Reshaping a minibinder against an Archangium DUF3224 protein

The target, a DUF3224 domain-containing protein from Archangium, or possibly one domain of it: METTREVKAVFSISGWDEQPYAETDGVKLAKARYTKSYRGDLEGASVTESLMVYCTEGSATFVELERFEGRVLGRSGSFVIHSEGEYRAGFADSRGHIVPGTGTGELRTLTGETPYRAGHAPEHPVVFRLAFT

The starting binder, 92 residues long: GKGRAKLEMKTKVKDEEEFKEALEEFRKKAIELLKKRGLDKKPKIQKRVRQFMRQATAQYPMSQTGGPLELKFKIEIINDDEVKFDLSMKQN

A model of the two together, with the target as the first chain:
């Protein structure tokens, strides 16, 4: 049995591609795809597919699936993060977790929570709470 | 009535300041198109313009890149009571 550990990394985003796909009475729906590069306790890359709602007052909500491939604390493999969040006042607040059963390789037993808060910046530090069970 | 009309504005922006300038430029072009159709002073249309400006202001920072983006702004006049706005964003 392993205890939950703080896993510290920095990511940067590339390949942002966002397209609106629907609108009703000013409420807009969009989808985006983008890549993250991680360095630190996570070393690798991910691709994220995101769905967003932009409300008429200028706030937004989103849900995302992120597929990571690389190393976590030196263990190689892949996994999927499911997350959701809101955008308000210049910051996105994300709440996420590793989807059970998606870990591969040395990451098969990986679990945990993957929260972050991000502004508009070239790099984003994160602290995830992960465990190998 | 008049038929459908549309306008697109494509540009690249390096940062938030350039984004704000591009958004204002698009707003002015959109208002000119609406004026040609006699729609710029209709309260319903004015409301839609304000809504788009707020949404675009939120949409840009959600990209989380901090770097250059390619933007495509669009307005389409569907009829005398219906206008659609879009903003697409891409980083290569």
């Amino acid at each position: 049995m392993e205890t939950t550990r703080e896993v510290k990394a920095v990511f940067s985003i590339s390949g942002w591609d966002e397209q609106p796909y629907a609108e009703t009475d000013g409420v807009k729906l969009a989808k985006a795809r983008y890549t993250k590069s991680y360095r630190g306790d996570l070393e690798g890359a991910s691709v994220t597919e995101s769905l967003m709602v932009y409300c008429t007052e200028g706030s937004a909500t989103f849900v995302e699936l992120e597929r990571f491939e690389g190393r976590v604390l030196g263990r190689s493999g892949s996994f999927v993060i499911h997350s959701e969040g809101e955008y308000r006042a210049g910051f996105a607040d994300s709440r996420g977790h590793i989807v059970p059963g998606t870990g591969t390789g040395e990451l098969r037993t990986l679990t945990g929570e993957t929260p972050y808060r991000a502004g508009h910046a070239p790099e984003h530090p994160v602290v995830f709470r992960l465990a190998f069970t | 009535g008049k038929g459908r009309a549309k306008l697109e504005m494509k540009t690249k922006v390096k940062d938030e300041e350039e984004f704000k300038e591009a958004l204002e430029e698009f707003r002015k072009k959109a208002i000119e198109l609406l004026k040609k159709r006699g729609l710029d002073k209709k309260p319903k249309i004015q409301k839609r313009v304000r809504q788009f400006m707020r949404q675009a202001t939120a949409q840009y920072p959600m990209s989380q890149t901090g770097g250059p983006l390619e933007l495509k702004f669009k307005i389409e006049i569907i009829n005398d009571d219906e206008v659609k706005f879009d903003l697409s964003m891409k980083q290569n």

The binder's second helix lay against target Tyr54, Thr56 and Tyr87, the following loop reached target Ile13 and Trp16, and its third strand paired with the target strand carrying Trp16 and Glu18. All structures and binding effects here are model predictions, and experiments might show otherwise.

Each candidate combined three substitutions in the binder and was compared with the running best, so no outcome can be pinned on one substitution.

The first candidate put arginine in place of Gln51, and leucine in place of both Gln55 and Asp86. The predicted effect was strongly negative, with no reliable binding pose. Leucine could reproduce neither Gln55's hydrogen bonding to the backbone of target Gly26 and Tyr54 nor Asp86's salt bridge with target Lys28.

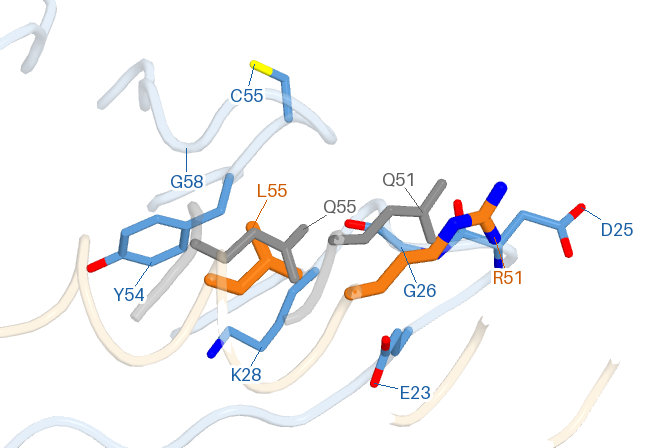
Leucine at 55 and arginine at 51 near target Gly26, Lys28 and Tyr54, with old side chains gray, new ones orange and target residues blue. Throughout, dashed lines are the polar contacts of just the one model drawn; only those that persist from model to model count as bonds in the text.

Next came valine in place of Ala58, leucine in place of Met89 and phenylalanine in place of Lys90. The predicted effect was positive, making this the running best. Valine extended alanine's contact with target Tyr87 to Tyr54 and Gly58. Leu89 kept the backbone pairing with target Glu18 and rested against it instead of Trp16, while Phe90 met target Asp17. The added packing may have helped.

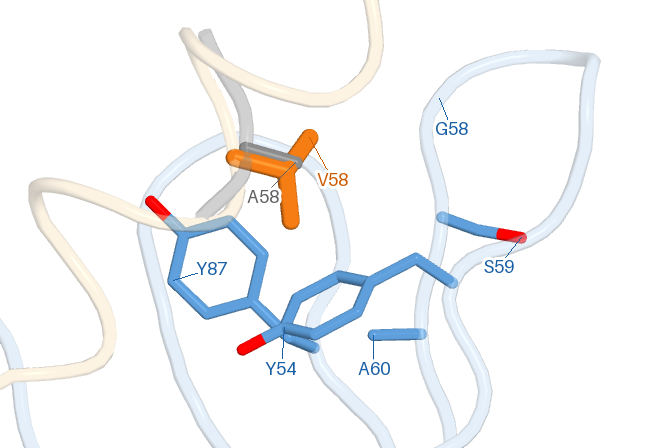
Valine at 58 beside target Tyr54, Gly58 and Tyr87.

Arginine in place of Val58, threonine in place of Gly66 and methionine in place of Gln91 had a large negative predicted effect. No dependable pose emerged. Arginine may have been too long for valine's space between the target tyrosines, and methionine could not copy Gln91's hydrogen bond to the target Gly15 backbone.

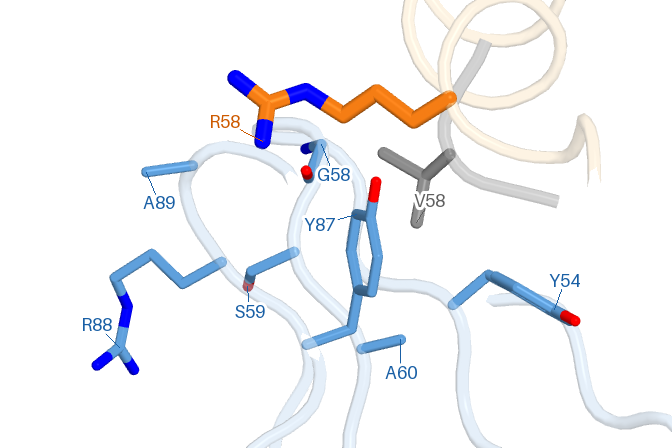
Arginine at 58, overlaid on the earlier pose, near target Tyr54 and Tyr87.

With asparagine in place of Arg48, glutamate in place of Tyr60 and tyrosine in place of Phe90, the predicted effect was sharply negative and the binder's placement uncertain. The charge pairing with target Glu23 and the ring lying against target His120 were both removed.

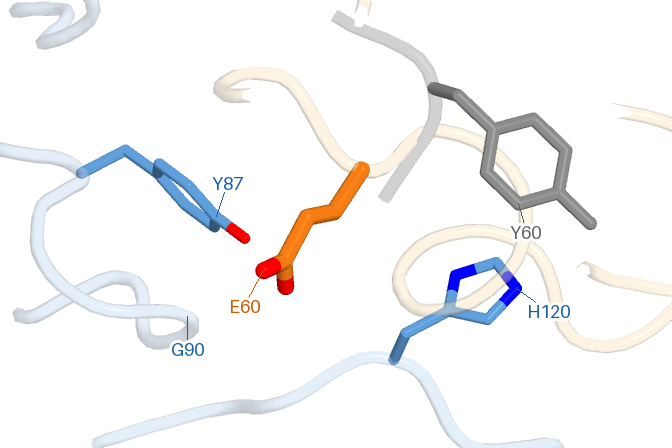
Glutamate at 60, overlaid on the earlier pose, near target His120.

Another candidate carried asparagine in place of Gln59, histidine in place of Phe85 and tyrosine in place of Phe90. Its predicted effect was negative. Asn59 kept the hydrogen bond to target Glu18 and added bonds to Lys28 and Tyr54. However, position 85 lost its backbone bond to target Lys28, Tyr90 only grazed the target, and binder Pro61 lost its bond to target His120. Local gains apparently did not offset the wider losses.

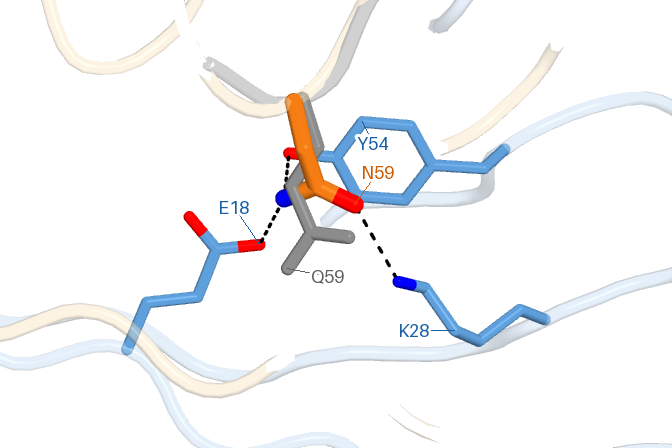
Asparagine at 59 among target Glu18, Lys28 and Tyr54.

Tryptophan in place of Met62, tyrosine in place of Leu87 and aspartate in place of Phe90 gave a strongly negative predicted effect, without a trustworthy pose. Met62 had nestled among target Met52, Tyr54, Phe62 and Tyr87, where a rigid double ring may not fit. Asp90 also risked repelling target Asp17.

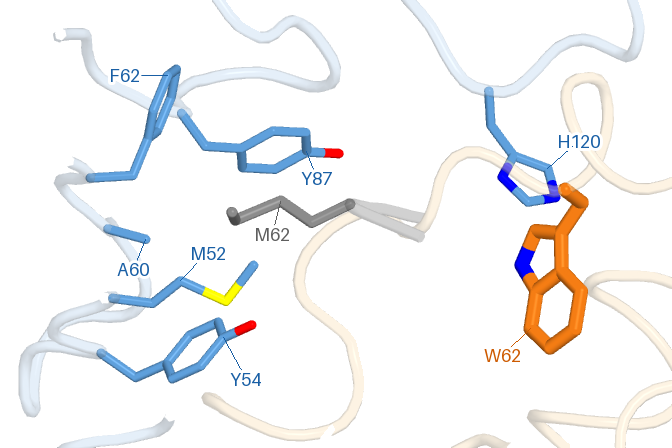
Tryptophan at 62, overlaid on the earlier pose, among target Met52, Tyr54, Phe62 and Tyr87.

For aspartate in place of Ser63, tyrosine in place of Lys84 and leucine in place of Phe85, the prediction was strongly negative, with the complex unresolved. Ser63 had sat against target Trp16, where burying a charge could be costly. Phe85 had bonded through its backbone, so its contacts say little about leucine.

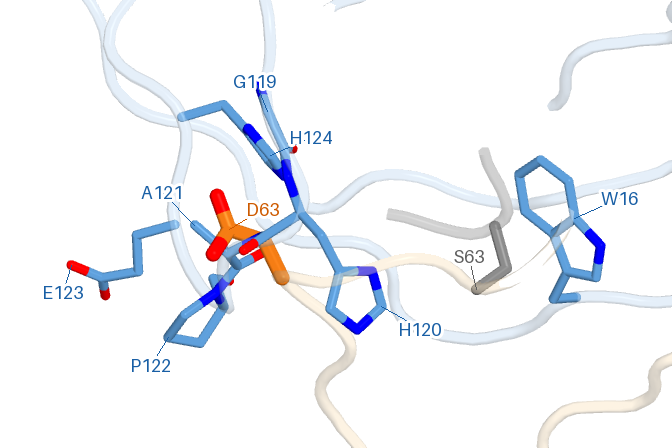
Aspartate at 63, overlaid on the earlier pose, near target Trp16 and His120.

Alanine in place of Val58, histidine in place of Pro61 and lysine in place of Phe90 produced a positive predicted effect and a new running best. Histidine hydrogen-bonded to target Tyr87 and lay against it and Gly90, plausibly improving the fit despite losing proline's contacts with target His120. Ala58 still reached both target tyrosines, and Lys90 merely brushed the target. These reversions suggested that neither Val58 nor Phe90 was essential.

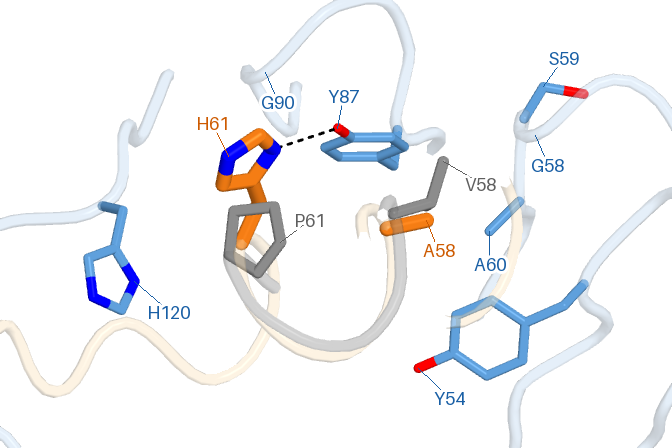
Alanine at 58 and histidine at 61 around target Tyr54, Tyr87 and Gly90.

Then came arginine in place of Gln55, leucine in place of His61 and proline in place of Lys90. The predicted effect was heavily negative. Arg55 formed a salt bridge with target Glu23, but abandoned glutamine's bonds to the target backbone and approached the like-charged target Lys28. Leu61 lost the bond to target Tyr87. Binder Ser88 and Leu89 lost their bonds to target Gln19 and Glu18, perhaps because proline distorted the strand.

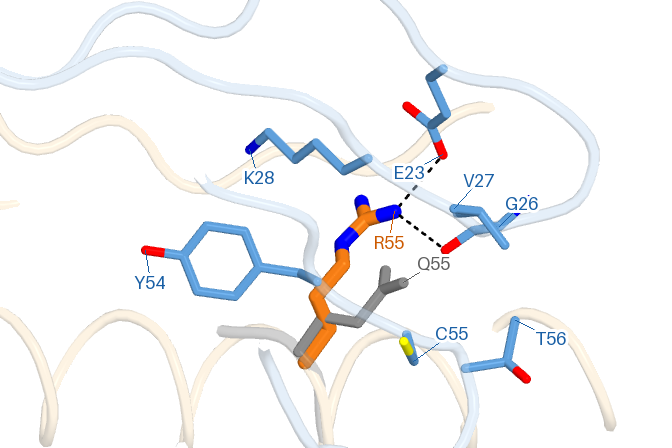
Arginine at 55 near target Glu23, Lys28 and Tyr54.

A large negative predicted effect followed valine in place of Gln55, histidine in place of Tyr60 and aspartate in place of Met62. Valine still touched target Lys28 and Tyr54 but could not hydrogen-bond, and His60 let go of target His120. Asp62 bonded to target Tyr54, yet traded hydrophobic packing for a negative charge near target Glu18, probably a poor exchange.

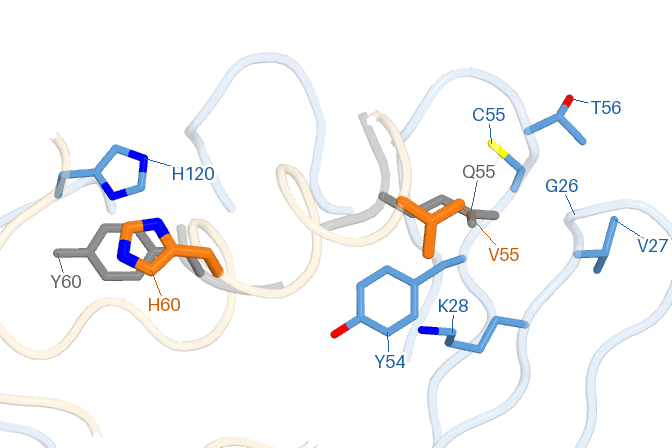
Valine at 55 and histidine at 60 with target Lys28, Tyr54 and His120.

The next candidate had alanine in place of Gln51, glycine in place of Met62 and asparagine in place of Ser63. The predicted effect was positive, and it became the running best. Ala51 preserved the contact with target Thr56. Glycine surrendered methionine's packing, but Asn63 stayed against target Trp16 and gripped target His120 through both side chain and backbone. Binder His61 exchanged its bond to target Tyr87 for a backbone bond with His120, while binder Gln64 and Thr65 gained packing against target His124 and Trp16, respectively. Glycine's flexibility may have let the loop settle closer.

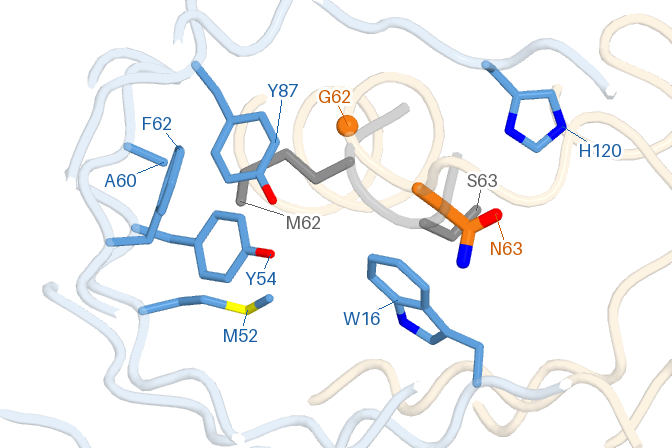
Glycine at 62 and asparagine at 63 near target Trp16, Tyr87 and His120.

Glycine in place of Arg54, with leucine in place of both Gln59 and Phe85, had a strongly negative predicted effect and yielded no credible pose. The side chains that bonded to the target Thr56 backbone and to target Glu18 were gone, and glycine may also have weakened the helix.

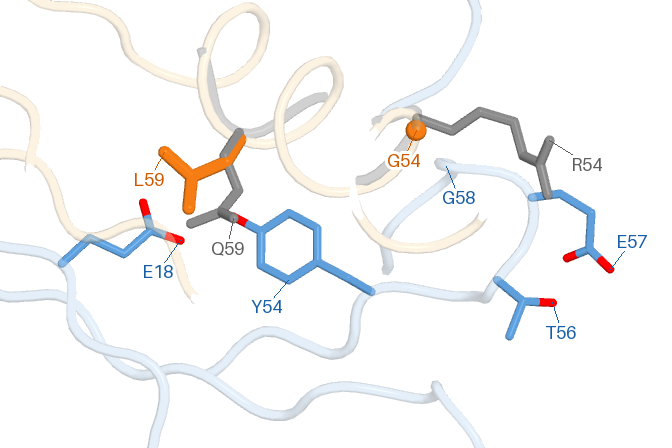
Leucine at 59 and glycine at 54 near target Glu18, Tyr54, Thr56 and Glu57.

The predicted effect of aspartate in place of Asn63, and glutamate in place of both Leu87 and Gln91, was severely negative, leaving the pose in doubt. Unlike the amides they replaced, carboxylates cannot donate hydrogen bonds, which probably mattered at target His120 and Gly15. They also brought negative charge toward an already acidic target strand.

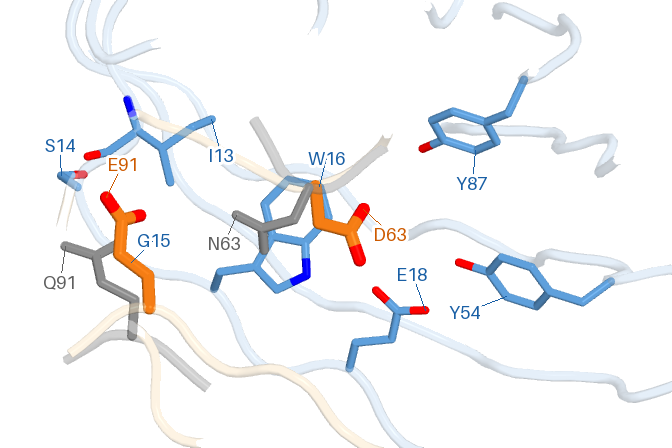
Aspartate at 63 and glutamate at 91, overlaid on the earlier pose, near target Gly15, Trp16 and Glu18.

Glutamate in place of Gln55, together with asparagine in place of both Thr65 and Gly67, gave a large negative predicted effect and no settled pose. Glutamate matched glutamine's shape but could not donate to backbone carbonyls. Asparagine was probably less suited than threonine to target Ile13 and Trp16.

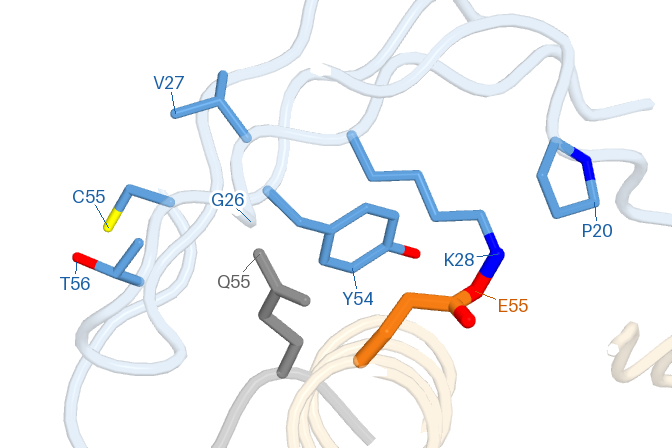
Glutamate at 55 near target Gly26, Lys28 and Tyr54.

With tyrosine in place of Asn63, isoleucine in place of Val83 and serine in place of Phe85, the predicted effect was strongly negative. Tyrosine kept target Trp16 but lost His120, as did the backbone bonds from binder Tyr60 and His61, suggesting that its bulk displaced the loop. Ser85 retained the backbone bond to target Lys28, and Ile83 made no lasting contact.

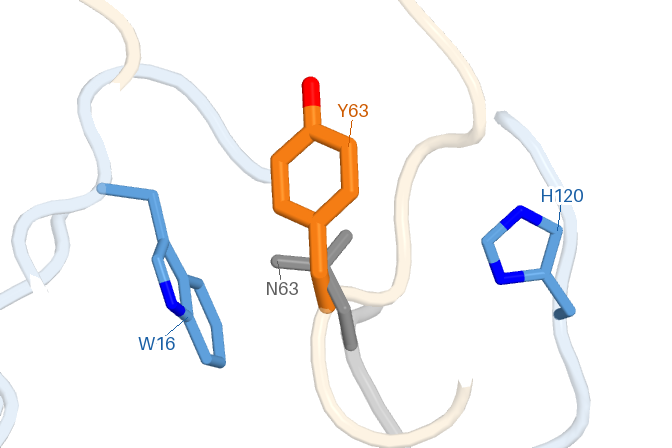
Tyrosine at 63 beside target Trp16 and His120.

Leucine in place of Thr65, asparagine in place of Gly67 and arginine in place of Lys84 had a deeply negative predicted effect. Leu65 kept threonine's packing and added a backbone bond to target His120, while the other two stayed peripheral. Binder Tyr60, His61 and Asn63, however, each lost a bond to His120, so the loop had probably shifted.

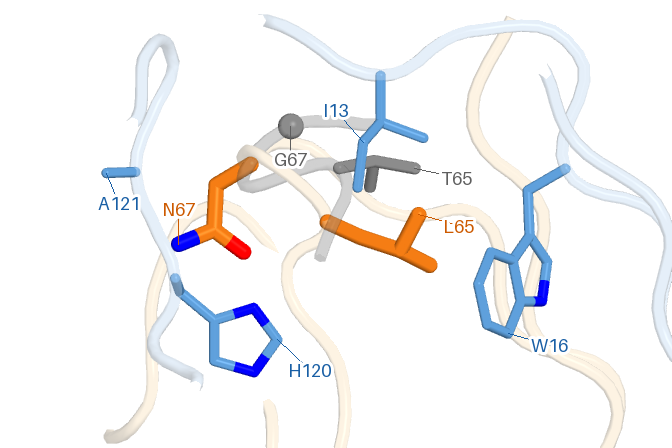
Leucine at 65 and asparagine at 67 near target Ile13, Trp16 and His120.

Isoleucine in place of Ala58, phenylalanine in place of Leu87 and leucine in place of Gln91 brought a large negative predicted effect. Ile58 added packing against target Gly58 and Tyr87, and Phe87 remained marginal. Leu91 kept the backbone pairing with target Trp16 but lost the bond to Gly15. Contacts with target His120 also thinned, which the local changes did not readily explain.

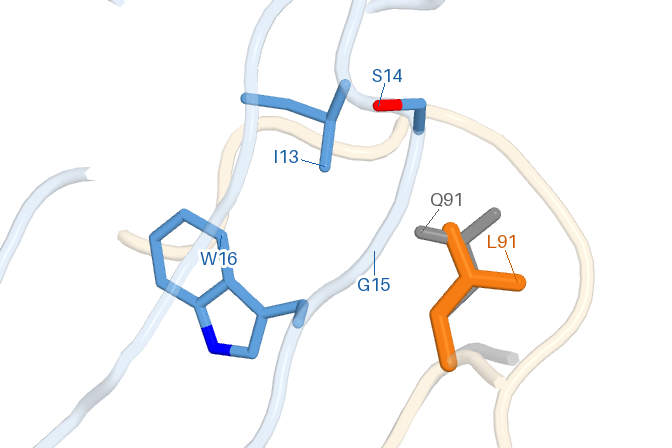
Leucine at 91 beside target Gly15 and Trp16.

For tyrosine in place of Arg48, threonine in place of Arg54 and serine in place of Gln55, the predicted effect was strongly negative. Tyr48 found target Asp25, but Thr54 and Ser55 seemed too short to maintain the bonds to the target backbone at Thr56, Gly26 and Tyr54. The hold on target His120 loosened as well.

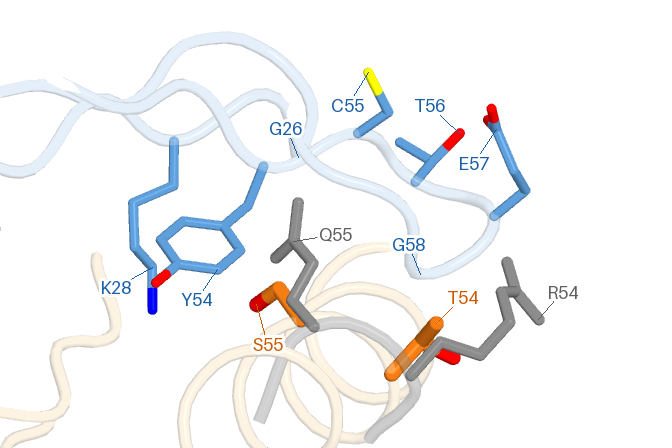
Serine at 55 and threonine at 54 near target Gly26, Tyr54, Thr56 and Glu57.

The best design overall was the candidate that introduced Ala51, Gly62 and Asn63, carrying His61 and Leu89 from earlier rounds. Its predicted binding was far better than that of the starting binder, and its modelled interface was confident.

Its sequence: GKGRAKLEMKTKVKDEEEFKEALEEFRKKAIELLKKRGLDKKPKIQKRVRAFMRQATAQYHGNQTGGPLELKFKIEIINDDEVKFDLSLKQN

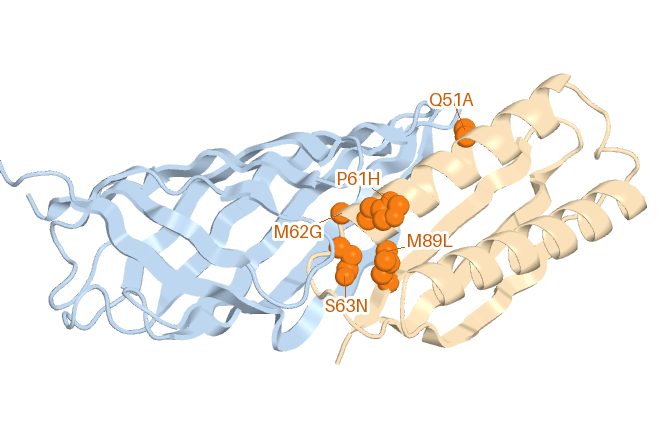
The final complex, with the target pale blue, the binder pale orange and side chains differing from the start as orange spheres.

The predictions favored a helix with long, hydrogen-bond-donating side chains: Arg54 and Gln55 for the target backbone at Thr56, Gly26 and Tyr54, and Gln59 for target Glu18. Small residues sufficed at binder positions 51 and 58. Around target His120, they favored aromatic Tyr60, the backbone of His61, flexible Gly62 and the neutral amide of Asn63, with Gln64 and Thr65 covering target Ile13 and Trp16. Along the strand, they favored keeping Asp86 opposite target Lys28, the backbone bonds of Phe85 and Leu89, and the polar side chains of Ser88 and Gln91 for target Gln19 and Gly15.

Within the limits of combined substitutions, the predictions argued against replacing Gln55 or Gln91, putting bulk or negative charge at 62 or 63, placing proline in the pairing strand, and gaining new contacts at the expense of the bonds to target His120 made by residues 60, 61 and 63.